# Nanobody design against a lysozyme inhibitor LprI-like domain

The target was the lysozyme inhibitor LprI-like N-terminal domain-containing protein of *Agrobacterium bohemicum*.

Target sequence: MMILALVCPAGAANAQGVCGDAANQRAINECYGTLYKQADSQLQATYDSLRKKLTPEAATRLRDAQRAWVAYKENWCALQSSTVENGSMYPSVLAQCLTQLTNEQLERLTYQNTCVEDVDCWPKR

Starting nanobody, numbered sequentially: DVQLVESGGGLVQPGGSLRLSCAASESISRNYVMAWYRQGPGEQRELVAVIFSSGRARYADSVKGRFTISRDNAKNMVYLLMSNLRPEDTAVYYCNRYEADPWGQGTQVTVSS

Every structure and binding outcome here was computed, and none was measured.

## Step 1: Met33, Ile57, Phe58

With methionine in place of the binder's Val33, isoleucine in place of Ala57 and phenylalanine in place of Arg58, predicted binding was weaker. In CDR1, Val33 had touched target Gln42 and Leu106, hydrogen-bonding to Gln42 through its backbone. In CDR2, Arg58 had met target Tyr111, while Ala57 had no steady partner. The variant had no reliable pose, so the responsible swap was unclear.

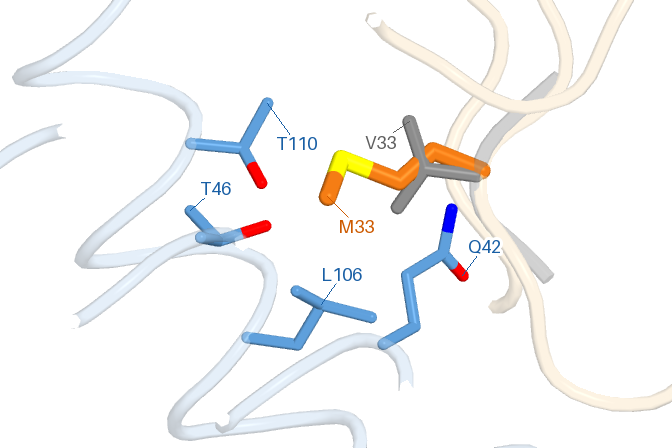
Methionine in place of Val33, overlaid on the earlier pose near target Gln42 and Leu106, with the old side chain gray, the new orange and the target blue. Only one of the repeated predictions is pictured each time, with dashes for its possible hydrogen bonds; some don't hold up in repeat predictions, and the text doesn't count them.

## Step 2: Trp30, Lys97, Asn98

Tryptophan in place of Arg30, lysine in place of Arg97 and asparagine in place of Tyr98 loosened the predicted grip. Arg30 had touched target Val18, and Arg97 had grazed target Gln42. CDR3's Tyr98 had covered target Thr110, Asn113 and Thr114, so losing its ring may have contributed to the uncertain docking.

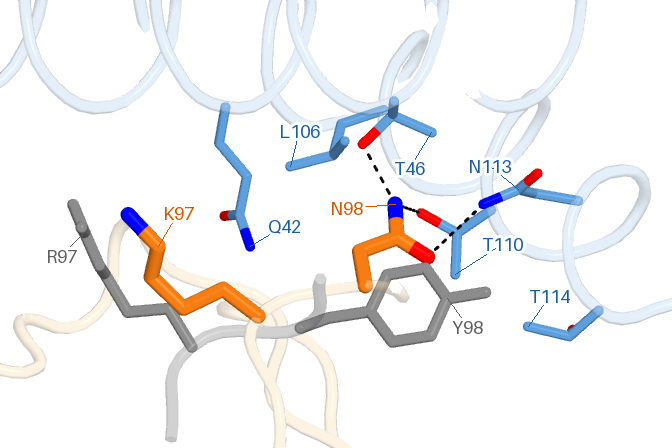
Asn98 and Lys97 near target Gln42, Thr110 and Asn113.

## Step 3: Arg33, Thr52, Asp58

Following arginine in place of Val33, threonine in place of Phe52 and aspartate in place of Arg58, the modelled complex was less stable, with no settled arrangement. CDR2's Phe52 had rested against target Glu107 and Thr110. Threonine offered less surface there, and arginine brought charge toward the greasy target Leu106; either could have hurt.

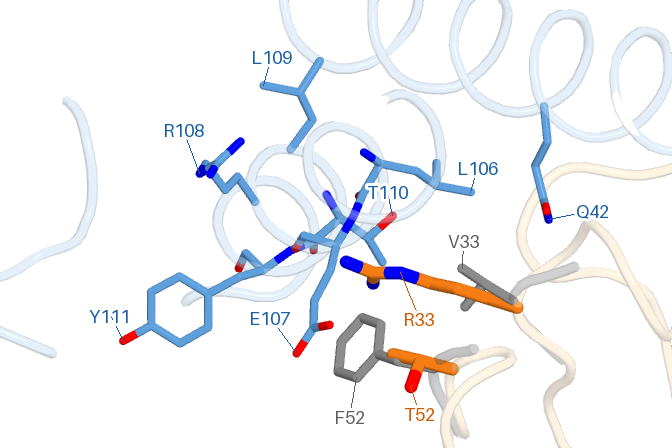
Arg33 and Thr52, overlaid on the earlier pose near target Leu106 and Glu107.

## Step 4: Tyr58

Predicted binding after tyrosine in place of Arg58 was weaker. This swap alone left the pose uncertain. Arginine's flexible, charged side chain apparently suited target Tyr111 better than a rigid ring did.

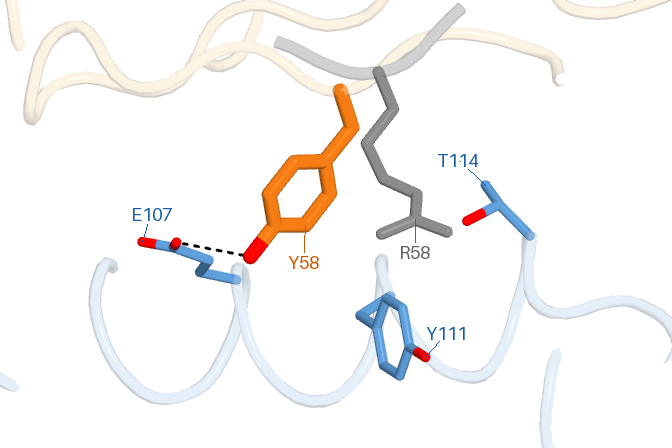
Tyr58 near target Tyr111 and Thr114.

## Step 5: Tyr30, Arg52, Gln53, Tyr56

The variant with tyrosine in place of Arg30, arginine in place of Phe52, glutamine in place of Ser53 and tyrosine in place of Arg56 had a looser predicted grip. Ser53 had touched target Asn103, and Arg56 had formed a salt bridge with target Glu107, which tyrosine could not reproduce. Without a dependable pose, the effects were inseparable.

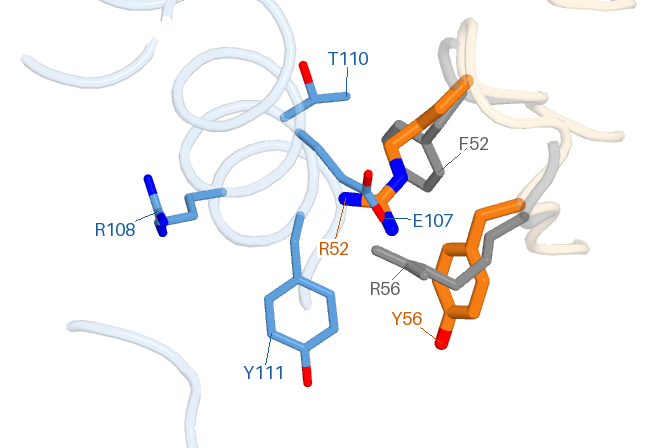
Arg52 and Tyr56, overlaid on the earlier pose near target Glu107 and Tyr111.

## Step 6: Arg52

Following arginine in place of Phe52 alone, the computed complex was less stable. No clear pose emerged, although target Glu107 offered an opposite charge. This suggested that the position needed nonpolar packing against target Glu107 and Thr110 more than a charge pair.

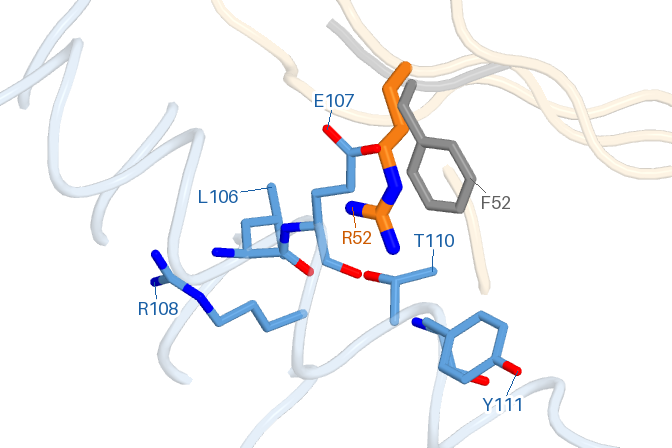
Arg52, overlaid on the earlier pose near target Glu107 and Thr110.

## Step 7: Ser55

Predicted binding after serine in place of Gly55 was about the same. Neither residue at this CDR2 position held a steady contact. The pose shifted, and binder Asn31 traded its packing and hydrogen bond with target Asn103 for contact with target Leu35. The starting design remained the baseline.

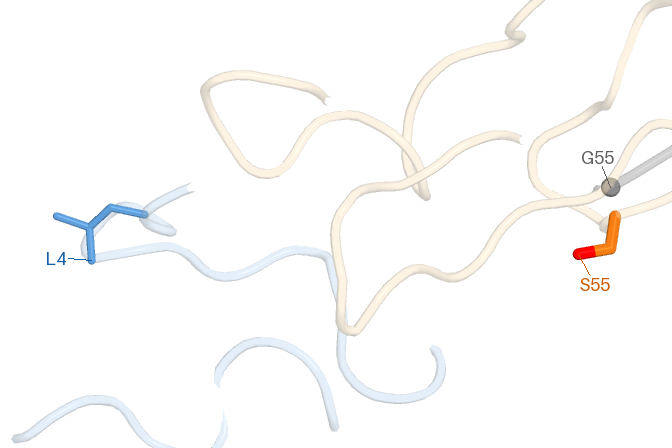
Ser55 with target Leu4.

## Step 8: Asn29, Arg52, Lys97, Ser99

Asparagine in place of Ser29, arginine in place of Phe52, lysine in place of Arg97 and serine in place of Glu99 loosened the modelled grip. Ser29 had hydrogen-bonded to target Gln38. CDR3's Glu99 had hydrogen-bonded to target Ser49 and Asn113 and formed a salt bridge with target Lys53. Docking became unreliable, as it had with Arg52 alone, so little was learned about the other swaps.

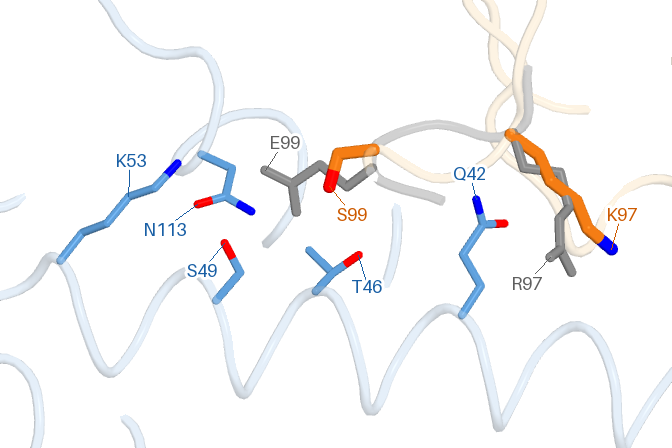
Ser99 and Lys97, overlaid on the earlier pose near target Gln42, Ser49 and Lys53.

## Step 9: Asp58, Ile59, Ser99

Following aspartate in place of Arg58, isoleucine in place of Tyr59 and serine in place of Glu99, the predicted complex was less stable and its geometry uncertain. Tyr59 had no steady target contact. Shortening the other two side chains plausibly cost their reach to target Tyr111 and Ser49.

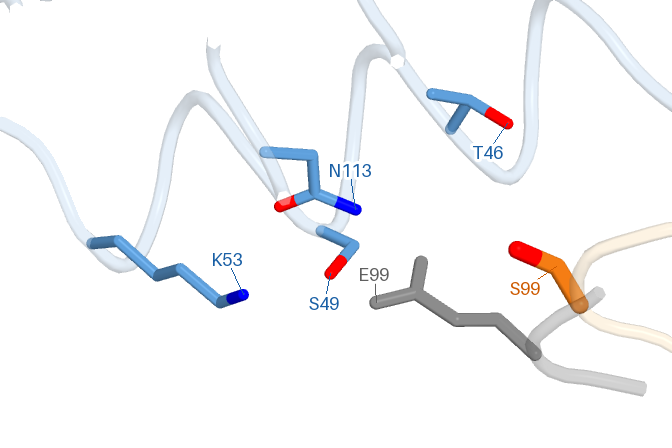
Ser99 near target Ser49, Lys53 and Asn113.

## Step 10: Thr32, Pro54, Ile55, Gly58

With threonine in place of Tyr32, proline in place of Ser54, isoleucine in place of Gly55 and glycine in place of Arg58, predicted binding was weaker. Tyr32 had leaned on target Gln38, and Ser54 had hydrogen-bonded to target Glu107. Proline could not donate that bond and, with isoleucine, may have strained CDR2. No convincing pose remained.

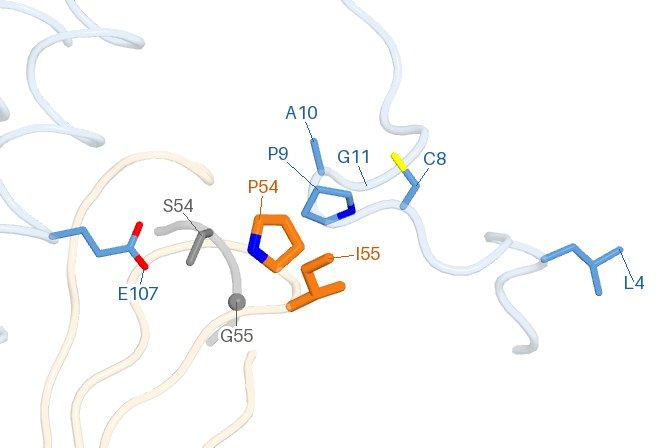
Ile55 and Pro54 with target Leu4, Pro9 and Glu107.

## Step 11: Met52, Arg53, Phe98

The variant with methionine in place of Phe52, arginine in place of Ser53 and phenylalanine in place of Tyr98 had a tighter predicted grip and became the baseline. Met52 kept contact with target Glu107 and Thr110 and added Tyr111, perhaps through its flexibility. Arg53 still touched target Asn103. Phe98 preserved the ring's contacts and gained a backbone hydrogen bond to target Gln42.

The pose shifted, costing binder Arg56 its salt bridge and Glu99 its bond to target Asn113. No single swap could be credited.

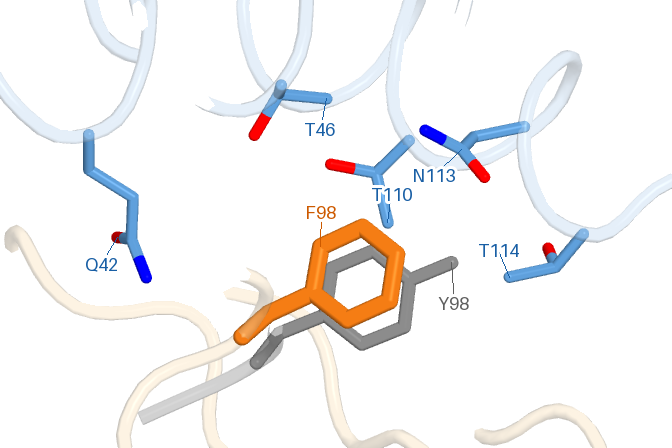
Phe98 near target Gln42, Thr110, Asn113 and Thr114.

## Step 12: Met30, Leu50, Ser98

Following methionine in place of Arg30, leucine in place of Val50 and serine in place of Phe98, the modelled complex was far less stable. Arg30 had only brushed target Ala13, while CDR2's Val50 had touched target Thr114. Removing the ring at 98 or crowding Thr114 might have explained the unresolved pose.

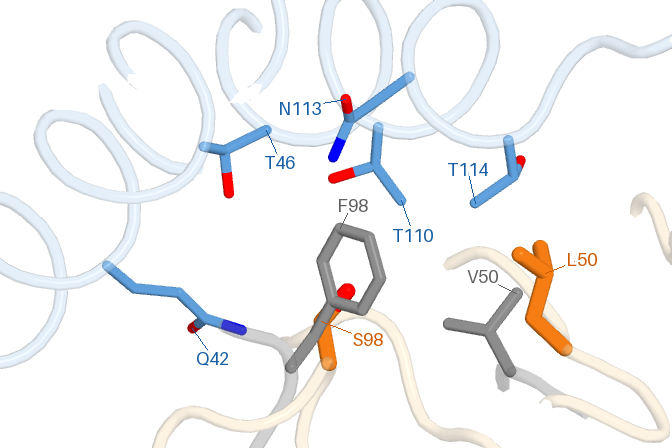
Ser98 and Leu50 near target Thr110, Asn113 and Thr114.

## Step 13: Pro33, Glu54, Tyr97

With proline in place of Val33, glutamate in place of Ser54 and tyrosine in place of Arg97, predicted binding was far weaker, without a trustworthy pose. Proline lacked the backbone NH that may have bonded target Gln42, and glutamate risked repelling target Glu107. Arg97 had made only glancing contact.

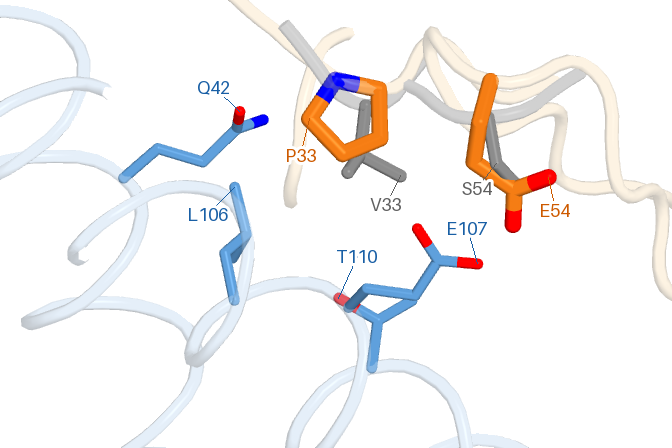
Pro33 and Glu54, overlaid on the earlier pose near target Gln42 and Glu107.

## Step 14: Leu100

Leucine in place of Ala100 made the predicted grip far tighter and was carried forward. Alanine at this CDR3 position had no steady contact, whereas leucine reached target Gln42, probably covering the nonpolar stretch of its side chain. Binder Glu99 also regained its hydrogen bond to target Asn113.

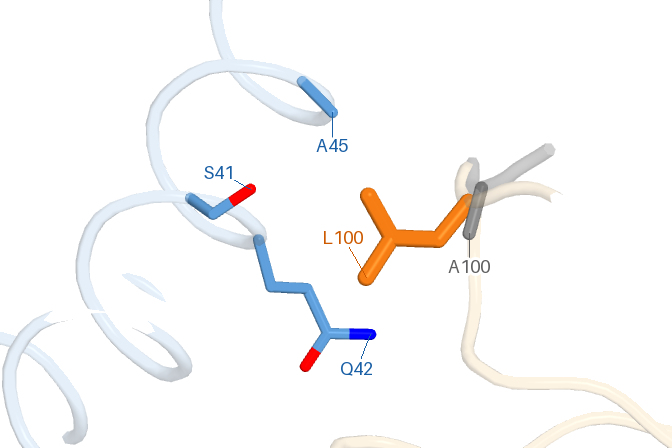
Leu100 near target Ser41, Gln42 and Ala45.

## Step 15: Asp32, Leu52, Tyr54, Leu98

Following aspartate in place of Tyr32, leucine in place of Met52, tyrosine in place of Ser54 and leucine in place of Phe98, the computed complex was far less stable, with docking undetermined. The swaps removed the rings against target Gln38, Gln42 and Thr110 and altered both Met52 and Ser54 beside target Glu107. Any could have mattered.

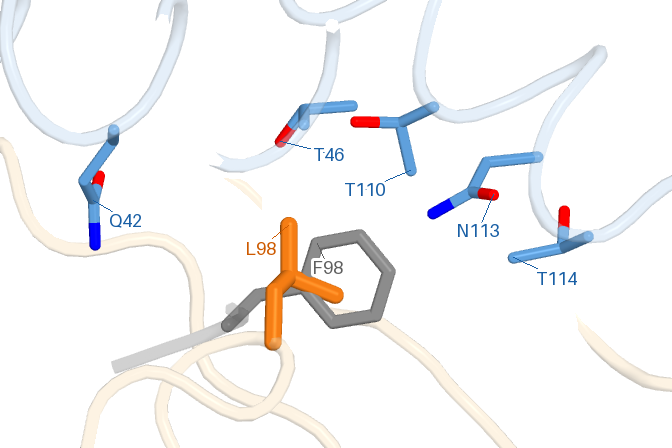
Leu98 near target Thr110, Asn113 and Thr114.

## Step 16: Asn52, Asn54, Tyr56, Phe99

With asparagine in place of both Met52 and Ser54, tyrosine in place of Arg56 and phenylalanine in place of Glu99, predicted binding was far weaker. Arg56 had only skimmed the target, but Glu99 had lain along target Ala45, Thr46 and Ser49. A bulky ring there, or lost nonpolar contact at 52, may have left the pose unsettled.

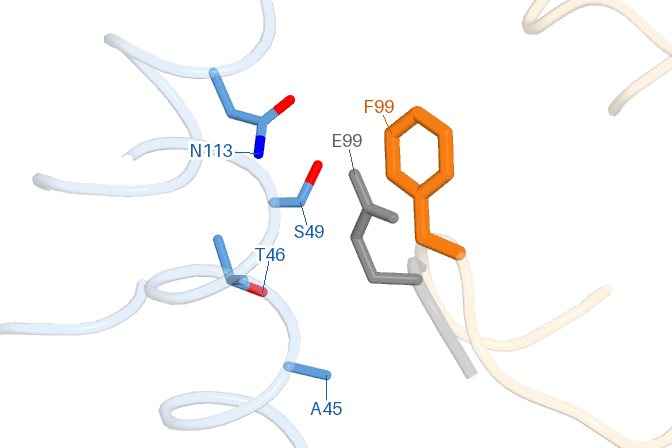
Phe99, overlaid on the earlier pose near target Ala45, Thr46 and Ser49.

## Step 17: Val29, Thr57, Leu99, Gly101

Valine in place of Ser29, threonine in place of Ala57, leucine in place of Glu99 and glycine in place of Asp101 tightened the predicted grip, and all were kept. Leu99 gave up glutamate's hydrogen bonds but still lay against target Ala45, Thr46 and Ser49, suggesting that packing sufficed there. Binder Val33 regained side-on contact with target Gln42. The other swapped positions had no steady contacts before or after, though indirect effects remained possible.

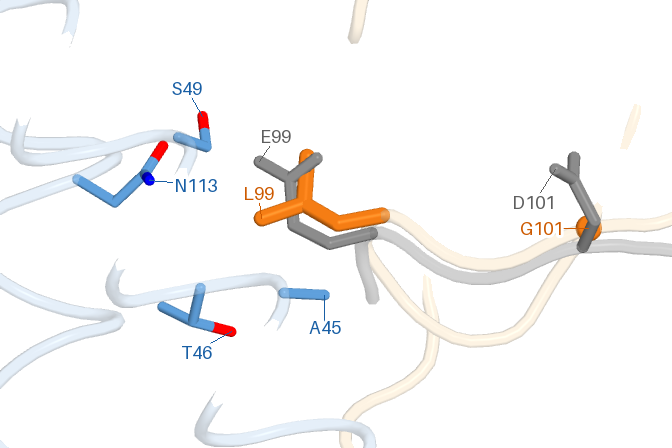
Leu99 and Gly101 with target Ala45, Thr46, Ser49 and Asn113.

## The resulting design

Step 17 gave the best design, with a confidently modelled interface and far stronger predicted binding than the start.

Final sequence: DVQLVESGGGLVQPGGSLRLSCAASESIVRNYVMAWYRQGPGEQRELVAVIMRSGRTRYADSVKGRFTISRDNAKNMVYLLMSNLRPEDTAVYYCNRFLLGPWGQGTQVTVSS

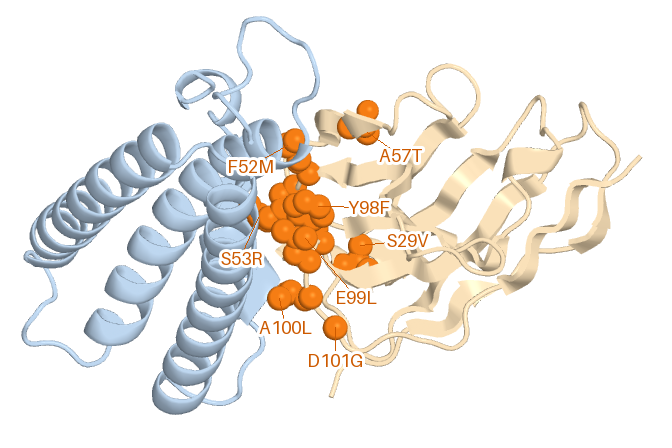
The final complex, with the target pale blue, the binder pale orange and changed side chains as orange spheres.

## What the predictions favored

Around target Gln42, the predictions favored backbone hydrogen bonds from binder Val33 and Phe98, with packing from Tyr32 and Leu100, the clearest single gain. The best design also placed an aromatic ring at 98 against target Thr110, Asn113 and Thr114, and leucine at 99 along target Ala45, Thr46 and Ser49.

In CDR2, they favored a nonpolar residue at 52, a small hydrogen-bond donor at 54 for target Glu107, and arginine at 58, which finally bonded to the backbone of target Tyr111 and Thr114. Binder Arg53 and Arg56 rested against target Asn103 and Tyr111, respectively.

Arginine at 52 and tyrosine at 58 were each disfavored alone. Replacing Val33, Ser54 or the ring at 98 fared poorly, but only in combined swaps. Binder Asp61 remained near target Glu117, a possible repulsion that went untested.